# The interface between a minibinder and a Nocardia WXG100 protein

## The starting design and its pose

The starting design was an 84-residue minibinder that laid two helices against a WXG100 family type VII secretion target from Nocardia. Every structure and every conclusion about binding here comes from computational prediction, not measurement.

Target sequence: MSTPNFNYGQSEIKAFNDAASGGVVHFDESAVRQAVGLYDKMINGLKGIRRNLTTLEDGSGFGGFDSGRQLQSGFSRKAADGIAVIDQLIDGAMQLQEAYLRAGGLFKEADKLNGDRIKIVGDLEAEDRKK

Starting binder sequence: SYLLKFANINFEILDIAFKNIKNAKALRLLLLISEAMVLKFYLYFPDDPKEEELKEIEEKFDEFYKELKEAEKEEKKEEKKKSN

Folding the sequences together gives this model.
């Protein structure tokens, strides 16, 4: 079973990034850095949620699970779907950071972030395929 | 709730975008992206947001859609002037 590839606005993200790369969108460097920083905050929060869901997916907690058996299979499936959605949201947020950096003329920073994103997303996808 | 926290970060970003970007098509793309991301988060996380939080999120998106419509009107008026 493949991980669902849900629509989280990826086509619109690509269109925005293309517009930024083509010089159609201009954005003040200070405002770009503020937006990128907010996406960093979003990504860090998503990673925290991901860690919590990974714990629930593994079923590794014992102390609080005396009554949790009746939810076990359904909760594990929801946790796995949530992890996939989190990974897609992280990827989308990083693509938006790249687009904002390009819109502010910060092309070298955008290119570096693109390389970082490919590594991070690749690692997340490898974890998701581990069953 | 995690949903309200996630949505509020998106709203802060949208506020920056609407104050700094003049291209209405780009603003529409960003608003659609933000709404899709928040909706996806809402549908797939074991979060139990209060009805008041959901209403607050809906009202904020409505406000940004109103701002978008104003930006689109201004863009059309500028296109008319240039076509004369």
């Amino acid at each position: 079973m493949s991980t669902p590839n849900f629509n989280y606005g990826q086509s619109e993200i690509k269109a925005f990034n293309d517009a930024a790369s083509g010089g159609v969108v201009h954005f003040d460097e200070s405002a770009v850095r503020q937006a990128v920083g907010l996406y960093d905050k979003m990504i860090n929060g998503l990673k925290g949620i991901r860690r919590n869901l990974t714990t629930l997916e593994d079923g590794s907690g014992f102390g609080g699970f005396d009554s949790g058996r009746q939810l076990q299979s359904g909760f594990s499936r929801k946790a796995a779907d949530g992890i996939a959605v989190i990974d897609q949201l992280i990827d989308g947020a990083m693509q938006l950071q790249e687009a904002y950096l390009r819109a502010g003329g910060l092309f070298k920073e955008a290119d570096k972030l693109n390389g970082d994103r490919i590594k991070i997303v690749g690692d997340l996808e490898a974890e998701d395929r581990k069953k | 709730s995690y949903l309200l926290k996630f949505a509020n970060i998106n709203f802060e970003i949208l506020d920056i975008a609407f104050k700094n970007i003049k291209n209405a098509k780009a603003l529409r793309l960003l608003l659609l992206i933000s709404e899709a991301m928040v909706l996806k988060f809402y549908l797939y996380f074991p979060d139990d947001p209060k009805e008041e939080e959901l209403k607050e999120i809906e009202e904020k998106f409505d406000e940004f859609y109103k701002e978008l419509k104003e930006a689109e009107k201004e863009e059309k008026k500028e296109e008319k002037k240039k076509s004369n």

The binder's first helix ran along target Ala31, Leu38 and Met42. Its second helix met target Tyr8 and Phe16 on one side and Val85, Leu89, Leu96 and Tyr100 on the other. The loop between the helices touched target Val25 and Phe27, and the loop after them reached target Ile49 and Leu53. Each step applied one or two swaps to the running best, initially this design.

## Along the two binder helices

Step 1 was A36S, at a second-helix alanine that rested on target Tyr8. The predicted interface was likely on a par with that of the running best, which was retained. Serine kept the contact, suggesting room for a small hydroxyl group but no reward for it.

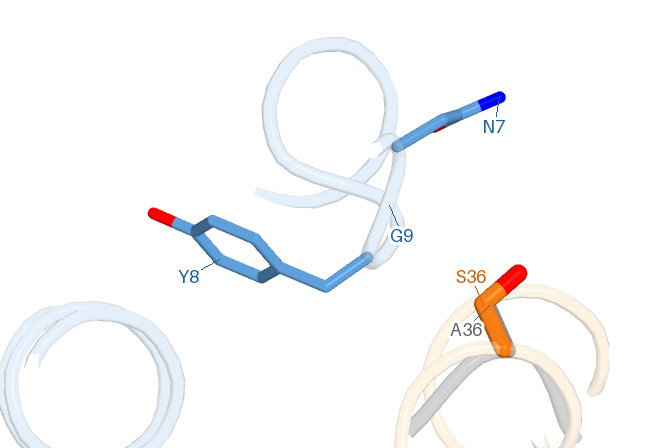
A36S beside target Asn7, Tyr8 and Gly9, with the old side chain gray, the new one orange and target residues blue, as in all close-ups. The close-ups each come from a single predicted structure, whose polar contacts are dashed; the text follows the consensus of the predictions, so the two can differ.

Step 2 combined N23F and K40W. Binder Asn23, in the connecting loop, had grazed target Val24, while Lys40 lay against target Phe6 and Val85. The pair seemed to diminish predicted affinity sharply and was discarded. No reliable pose emerged, so although either large ring might have been hard to accommodate, neither could be singled out.

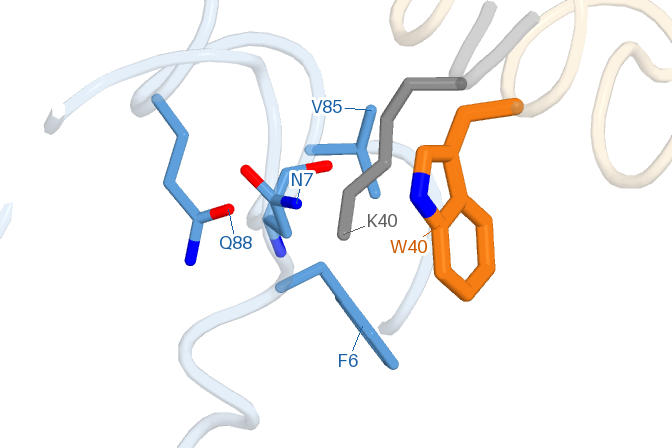
K40W, overlaid on the earlier design's pose, with target Phe6, Asn7, Val85 and Gln88.

Step 3 was L30T, replacing a second-helix leucine that contacted target Phe16 and Tyr100. The computed change in binding was a large decrease, and leucine stayed. The variant could not be placed with confidence. Threonine is shorter, more polar and less suited to a helix, and probably could not fill the space between these aromatic rings.

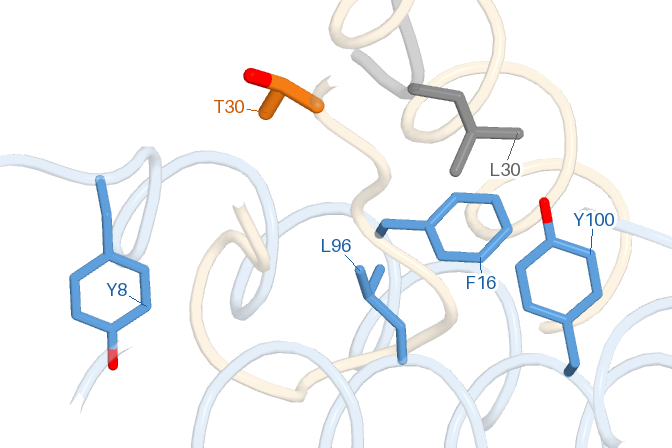
L30T, overlaid on the earlier design's pose, with target Tyr8, Phe16, Leu96 and Tyr100.

Step 4, I13V, shortened a first-helix residue that sat against target Leu38 and Tyr39. The modelled interface was likely equal to that of the running best, so the swap was not adopted. Valine held both contacts and also touched target Tyr100, so a slightly smaller branched hydrophobe apparently sufficed.

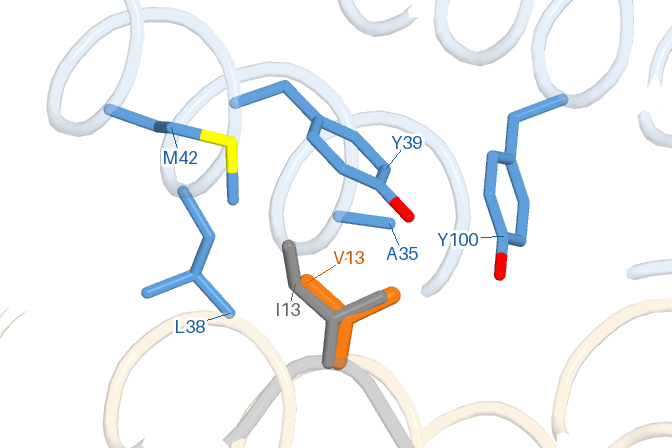
I13V among target Ala35, Leu38, Tyr39, Met42 and Tyr100.

Step 5 introduced E12R and L30R. Binder Glu12 had leaned on target Leu38, and Leu30 on target Phe16 and Tyr100. These swaps seemed to weaken predicted affinity greatly and were dropped. There was no dependable pose to inspect. A charge at position 30 was a plausible cause, given the result with threonine, but the charge reversal at position 12 may have contributed.

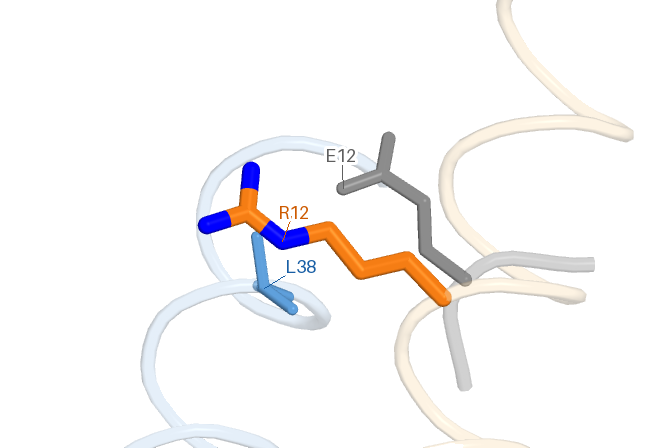
E12R next to target Leu38.

Step 6 paired A17S with K40L. Binder Ala17, on the first helix, had only brushed target Phe27 and Tyr100, and Lys40 lay on target Phe6 and Val85. Predicted binding increased, and this variant became the running best. Ser17 formed a hydrogen bond to target Tyr100, while Leu40 kept the lysine's partners and added target Tyr8 and Leu89. Elsewhere, binder Asn23 hydrogen-bonded to the backbone of target Val24, Leu32 met target Glu12, and Met37 met target Tyr8. A new polar bond and an uncharged side chain in a hydrophobic patch could both have helped.

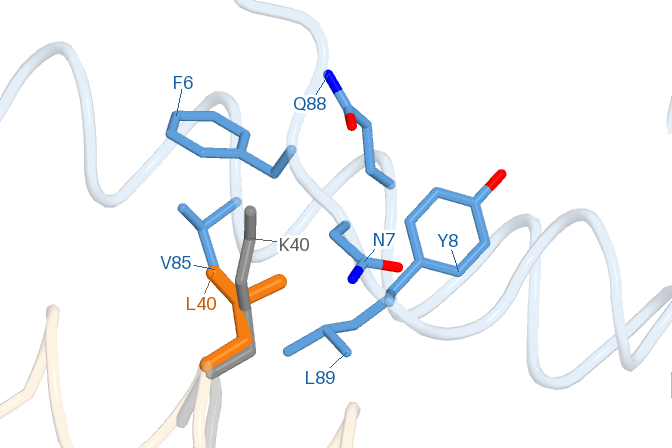
K40L with target Phe6, Asn7, Tyr8, Val85, Gln88 and Leu89.

Step 7 made E12A and I33M. Binder Glu12 had touched target Leu38, while Ile33 nestled among target Glu12, Ile13 and Leu96. The predicted interface was likely far poorer than that of the running best, and both swaps were set aside. Without a credible pose, lost packing at position 12 could not be distinguished from a poor fit of the flexible methionine at position 33.

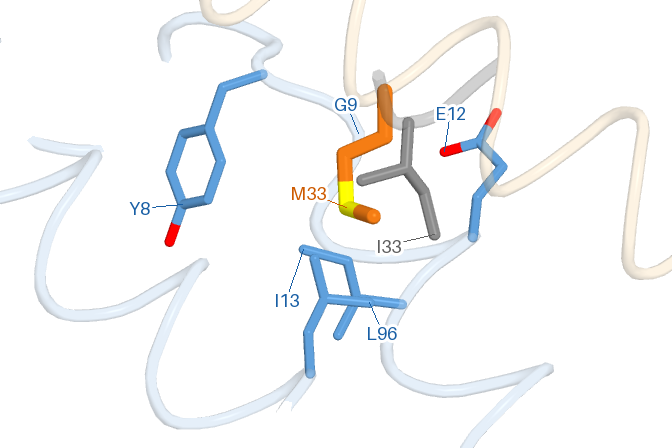
I33M with target Tyr8, Gly9, Glu12, Ile13 and Leu96.

## The edge near target Ile49 and Val85

Step 8 altered the loop after the second helix with F45Y and P46L. Binder Phe45 had contacted target Ile49, Leu53, Gly82, Val85 and Ile86, whereas Pro46 now barely reached target Gly74. The pair seemed to leave predicted affinity intact and was not carried forward. Tyr45 retained only target Ile49, Leu46 settled on target Gly74, and binder Met37 lost target Gly92 and Leu96. The contacts did not explain why these losses cost so little.

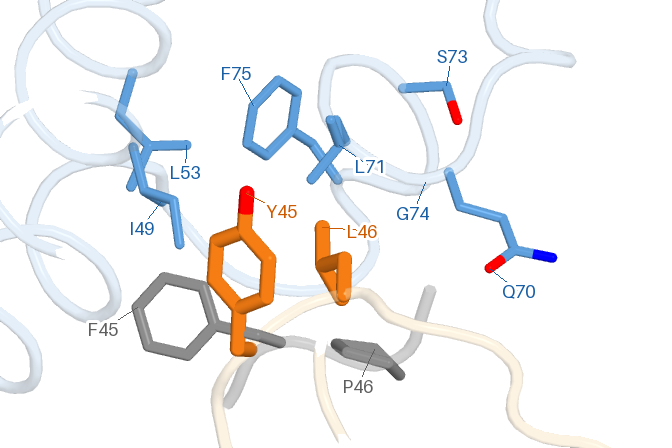
F45Y and P46L with target Ile49, Leu53, Gln70, Leu71, Ser73, Gly74 and Phe75.

Step 9 was Y2H, at the start of the first helix, where the tyrosine by then only skimmed target Ile49 and Leu71. Computed binding increased, making this the new running best. His2 hardly touched target Ile49, and binder Tyr44 lost its contact with target Asp81. A smaller, more polar ring may have suited this peripheral site, but no new contact accounted for the gain.

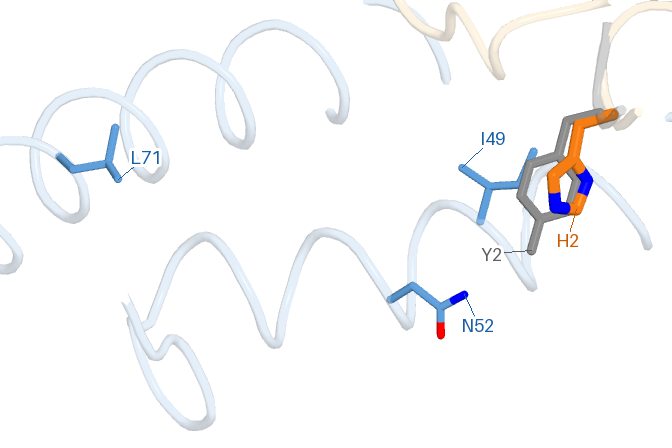
Y2H near target Ile49, Asn52 and Leu71.

Step 10 combined A36S with Y44F on the second helix. Binder Ala36 had rested on target Tyr8, and Tyr44 on target Phe6 and Val85. The modelled interface likely matched that of the running best, which stood. Both new residues kept those contacts, suggesting that the hydroxyl at position 44 was dispensable.

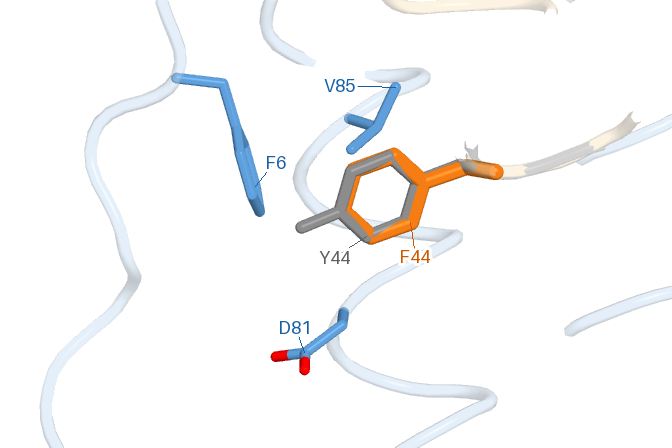
Y44F with target Phe6, Asp81 and Val85.

## Around target Met42, Phe16 and Tyr8

Step 11 was N10M, at a first-helix asparagine in marginal contact with target Met42. The swap seemed to diminish predicted affinity and was rejected. Yet Met10 packed against target Met42, and binder Ile21 gained target Phe16. The contacts left the decline unexplained, and showed that extra hydrophobic contact need not improve a design.

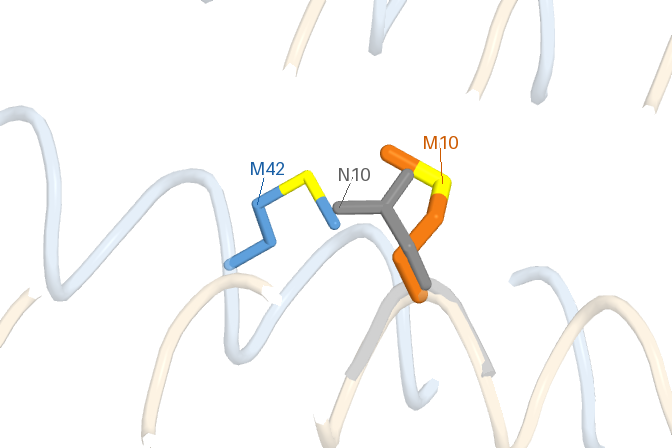
N10M beside target Met42.

Step 12 joined F6R and L29Y. Binder Phe6 had lain on target Met42 and Leu46, and Leu29 on target Glu12, Ala15 and Phe16. Computed binding fell steeply, and neither swap was kept. Tyr29 preserved the leucine's contacts, but Arg6 left its hydrophobic partners for target Gly45. Binder Ile21 gained target Phe16, while Asn20 lost target Ala31 and Met37 lost target Tyr8 and Leu96. Replacing a packed ring with a charge was the likelier cause, although it was not tested alone.

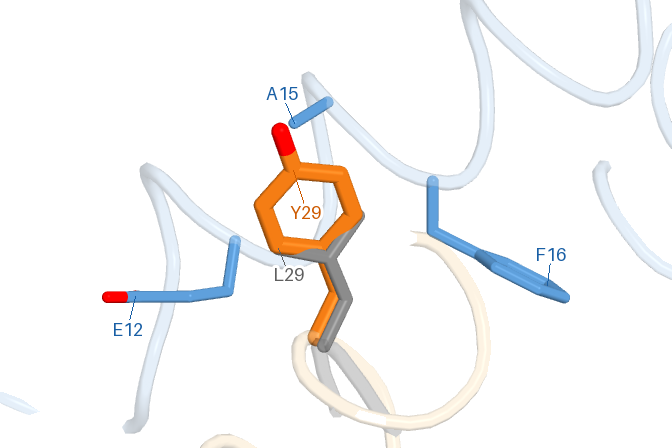
L29Y against target Glu12, Ala15 and Phe16.

Step 13 returned to A36S alone, with binder Ala36 still against target Tyr8. The predicted interface was likely no different from that of the running best, and alanine remained. Serine again held the contact, consistent with either small residue fitting there.

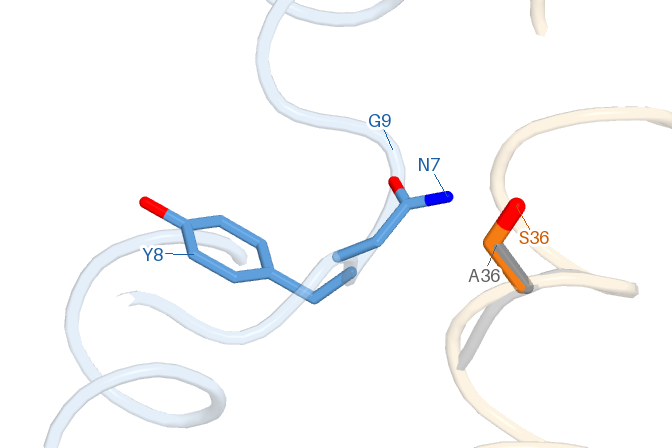
A36S with target Asn7, Tyr8 and Gly9.

Step 14 made I16K and L40A. Binder Ile16 had contacted target Phe27, Ala31 and Gln34, and Leu40 target Phe6, Tyr8, Val85 and Leu89. Together they seemed to reduce predicted affinity severely and were abandoned. Lys16 merely grazed target Gln34 and Leu38, and Ala40 reached only target Tyr8. Binder Ile9, Ile21 and Phe45 also lost contacts, while Phe41 and Pro46 gained some. Thinner hydrophobic packing on both helices probably explained the fall, though each swap's share was unknown.

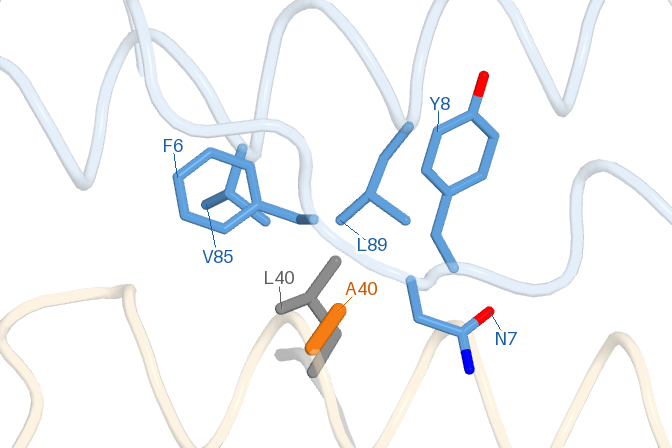
L40A with target Phe6, Asn7, Tyr8, Val85 and Leu89.

## The connecting loop and the helix faces

Step 15 paired I21S with L39K. Binder Ile21, in the connecting loop, had touched target Val25 and Phe27, whereas Leu39, on the second helix, had no lasting contact with the target. Predicted binding increased, and both swaps entered the running best. Ser21 kept only target Phe27, a residue that binder Ser17 gained and Ile16 lost, and Lys39 stayed clear of the target. Polar residues may have suited these probably exposed positions, but the contacts offered no clear explanation.

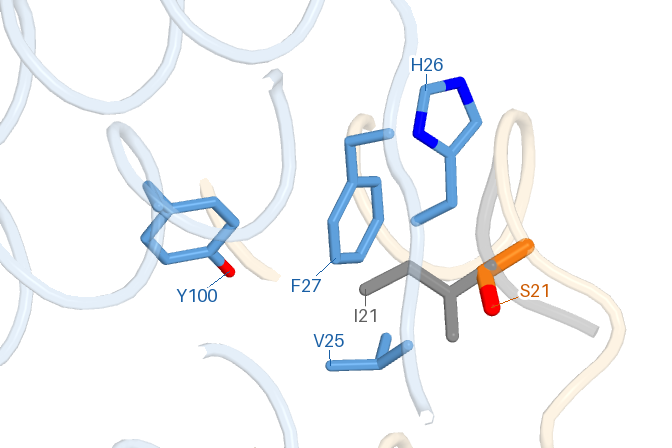
I21S near target Val25, His26, Phe27 and Tyr100.

Step 16 introduced L32V and F41M on the second helix. Binder Leu32 had lain against target Glu12, and Phe41 against target Leu46 and Ile49. The modelled interface was likely as good as that of the running best, which was left unchanged. Val32 kept its partner, while Met41 shifted to target Leu89, perhaps trading one hydrophobic contact area for a comparable one.

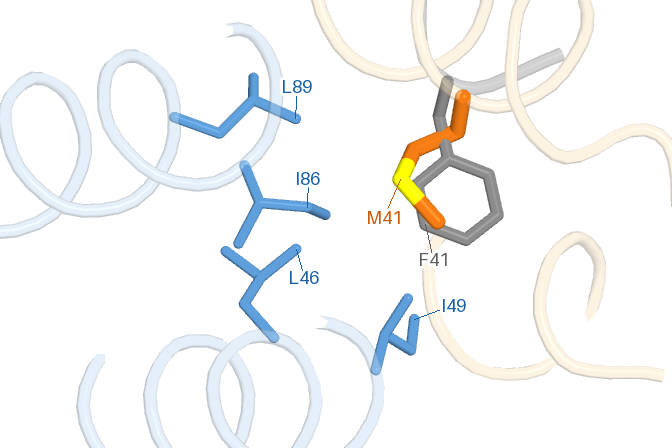
F41M among target Leu46, Ile49, Ile86 and Leu89.

Step 17 combined I13Y and L30M. Binder Ile13 had contacted target Leu38, Tyr39 and Tyr100, and Leu30 target Phe16 and Tyr100. The pair seemed to diminish predicted affinity markedly and was not retained. Tyr13 kept target Tyr39 but exchanged its other partners for Leu96, while Met30 kept the leucine's contacts and added target Phe27. Binder Ile9 lost target Lys41, and Phe41 gained target Leu89. Tyrosine may have been too bulky for a site that accepted valine, although methionine could also have fitted poorly.

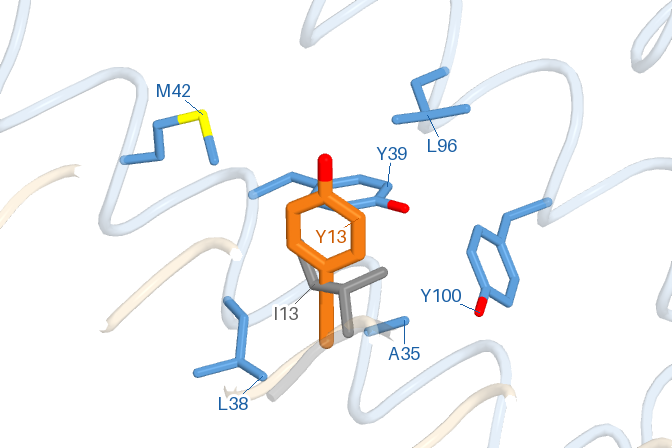
I13Y with target Ala35, Leu38, Tyr39, Met42, Leu96 and Tyr100.

Step 18 was L40Q, replacing the binder leucine that lay among target Phe6, Tyr8, Val85 and Leu89. Computed binding decreased, so leucine stayed. Gln40 touched target Phe6, Asn7 and Tyr8 but no longer Val85 or Leu89, and binder Phe45 also lost target Val85. Since glutamine is similar in size but polar, this single swap suggested that the patch preferred a nonpolar side chain.

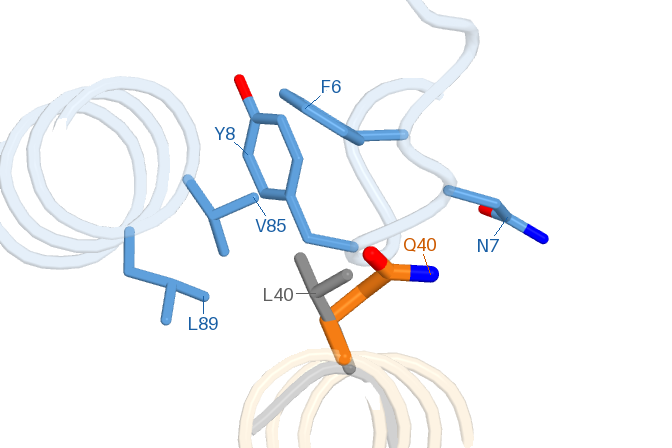
L40Q with target Phe6, Asn7, Tyr8, Val85 and Leu89.

## The interface as a whole

The best design overall came from step 15 and carried Y2H, A17S, I21S, L39K and K40L. It was predicted to bind far better than the starting design, with a confidently modelled interface.

Final binder sequence: SHLLKFANINFEILDISFKNSKNAKALRLLLLISEAMVKLFYLYFPDDPKEEELKEIEEKFDEFYKELKEAEKEEKKEEKKKSN

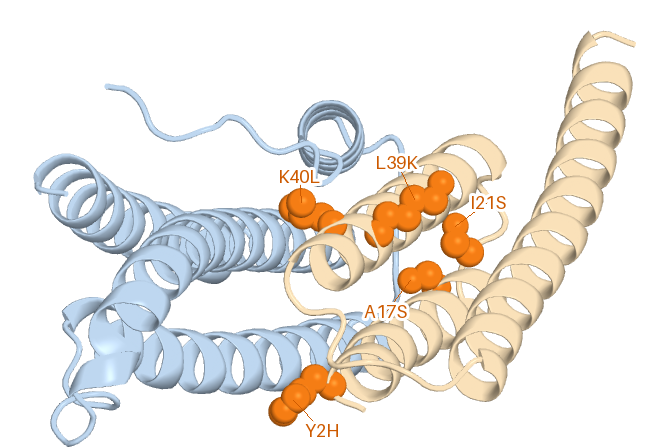
The whole final complex, with the target pale blue, the binder pale orange and the side chains that differ from the start as orange spheres.

The predictions favored a largely hydrophobic face across both binder helices. The clearest preferences were for leucine at binder position 30, against target Phe16 and Tyr100, and leucine at position 40, against target Phe6, Tyr8, Val85 and Leu89. Position 13 accepted isoleucine or valine beside target Leu38 and Tyr39. Paired swaps gave weaker support for keeping binder Phe6 on target Met42 and Leu46, Ile16 on target Ala31, and Ile33 on target Ile13 and Leu96. Both variants lacking binder Glu12 also fared badly, though each carried another swap.

Around this core, the predictions favored designs with binder Ser17 hydrogen-bonded to target Tyr100, Asn23 bonded to the backbone of target Val24, histidine at position 2, and polar residues at positions 21 and 39. Position 36 accepted alanine or serine, and conservative changes at positions 32, 41, 44 and 45 were tolerated in the pairs tried. The predictions argued against polar or shortened side chains at the two key leucines and against methionine at position 10. Less certainly, they discouraged charges at positions 6 and 16 and large aromatic rings at positions 13, 23 and 40.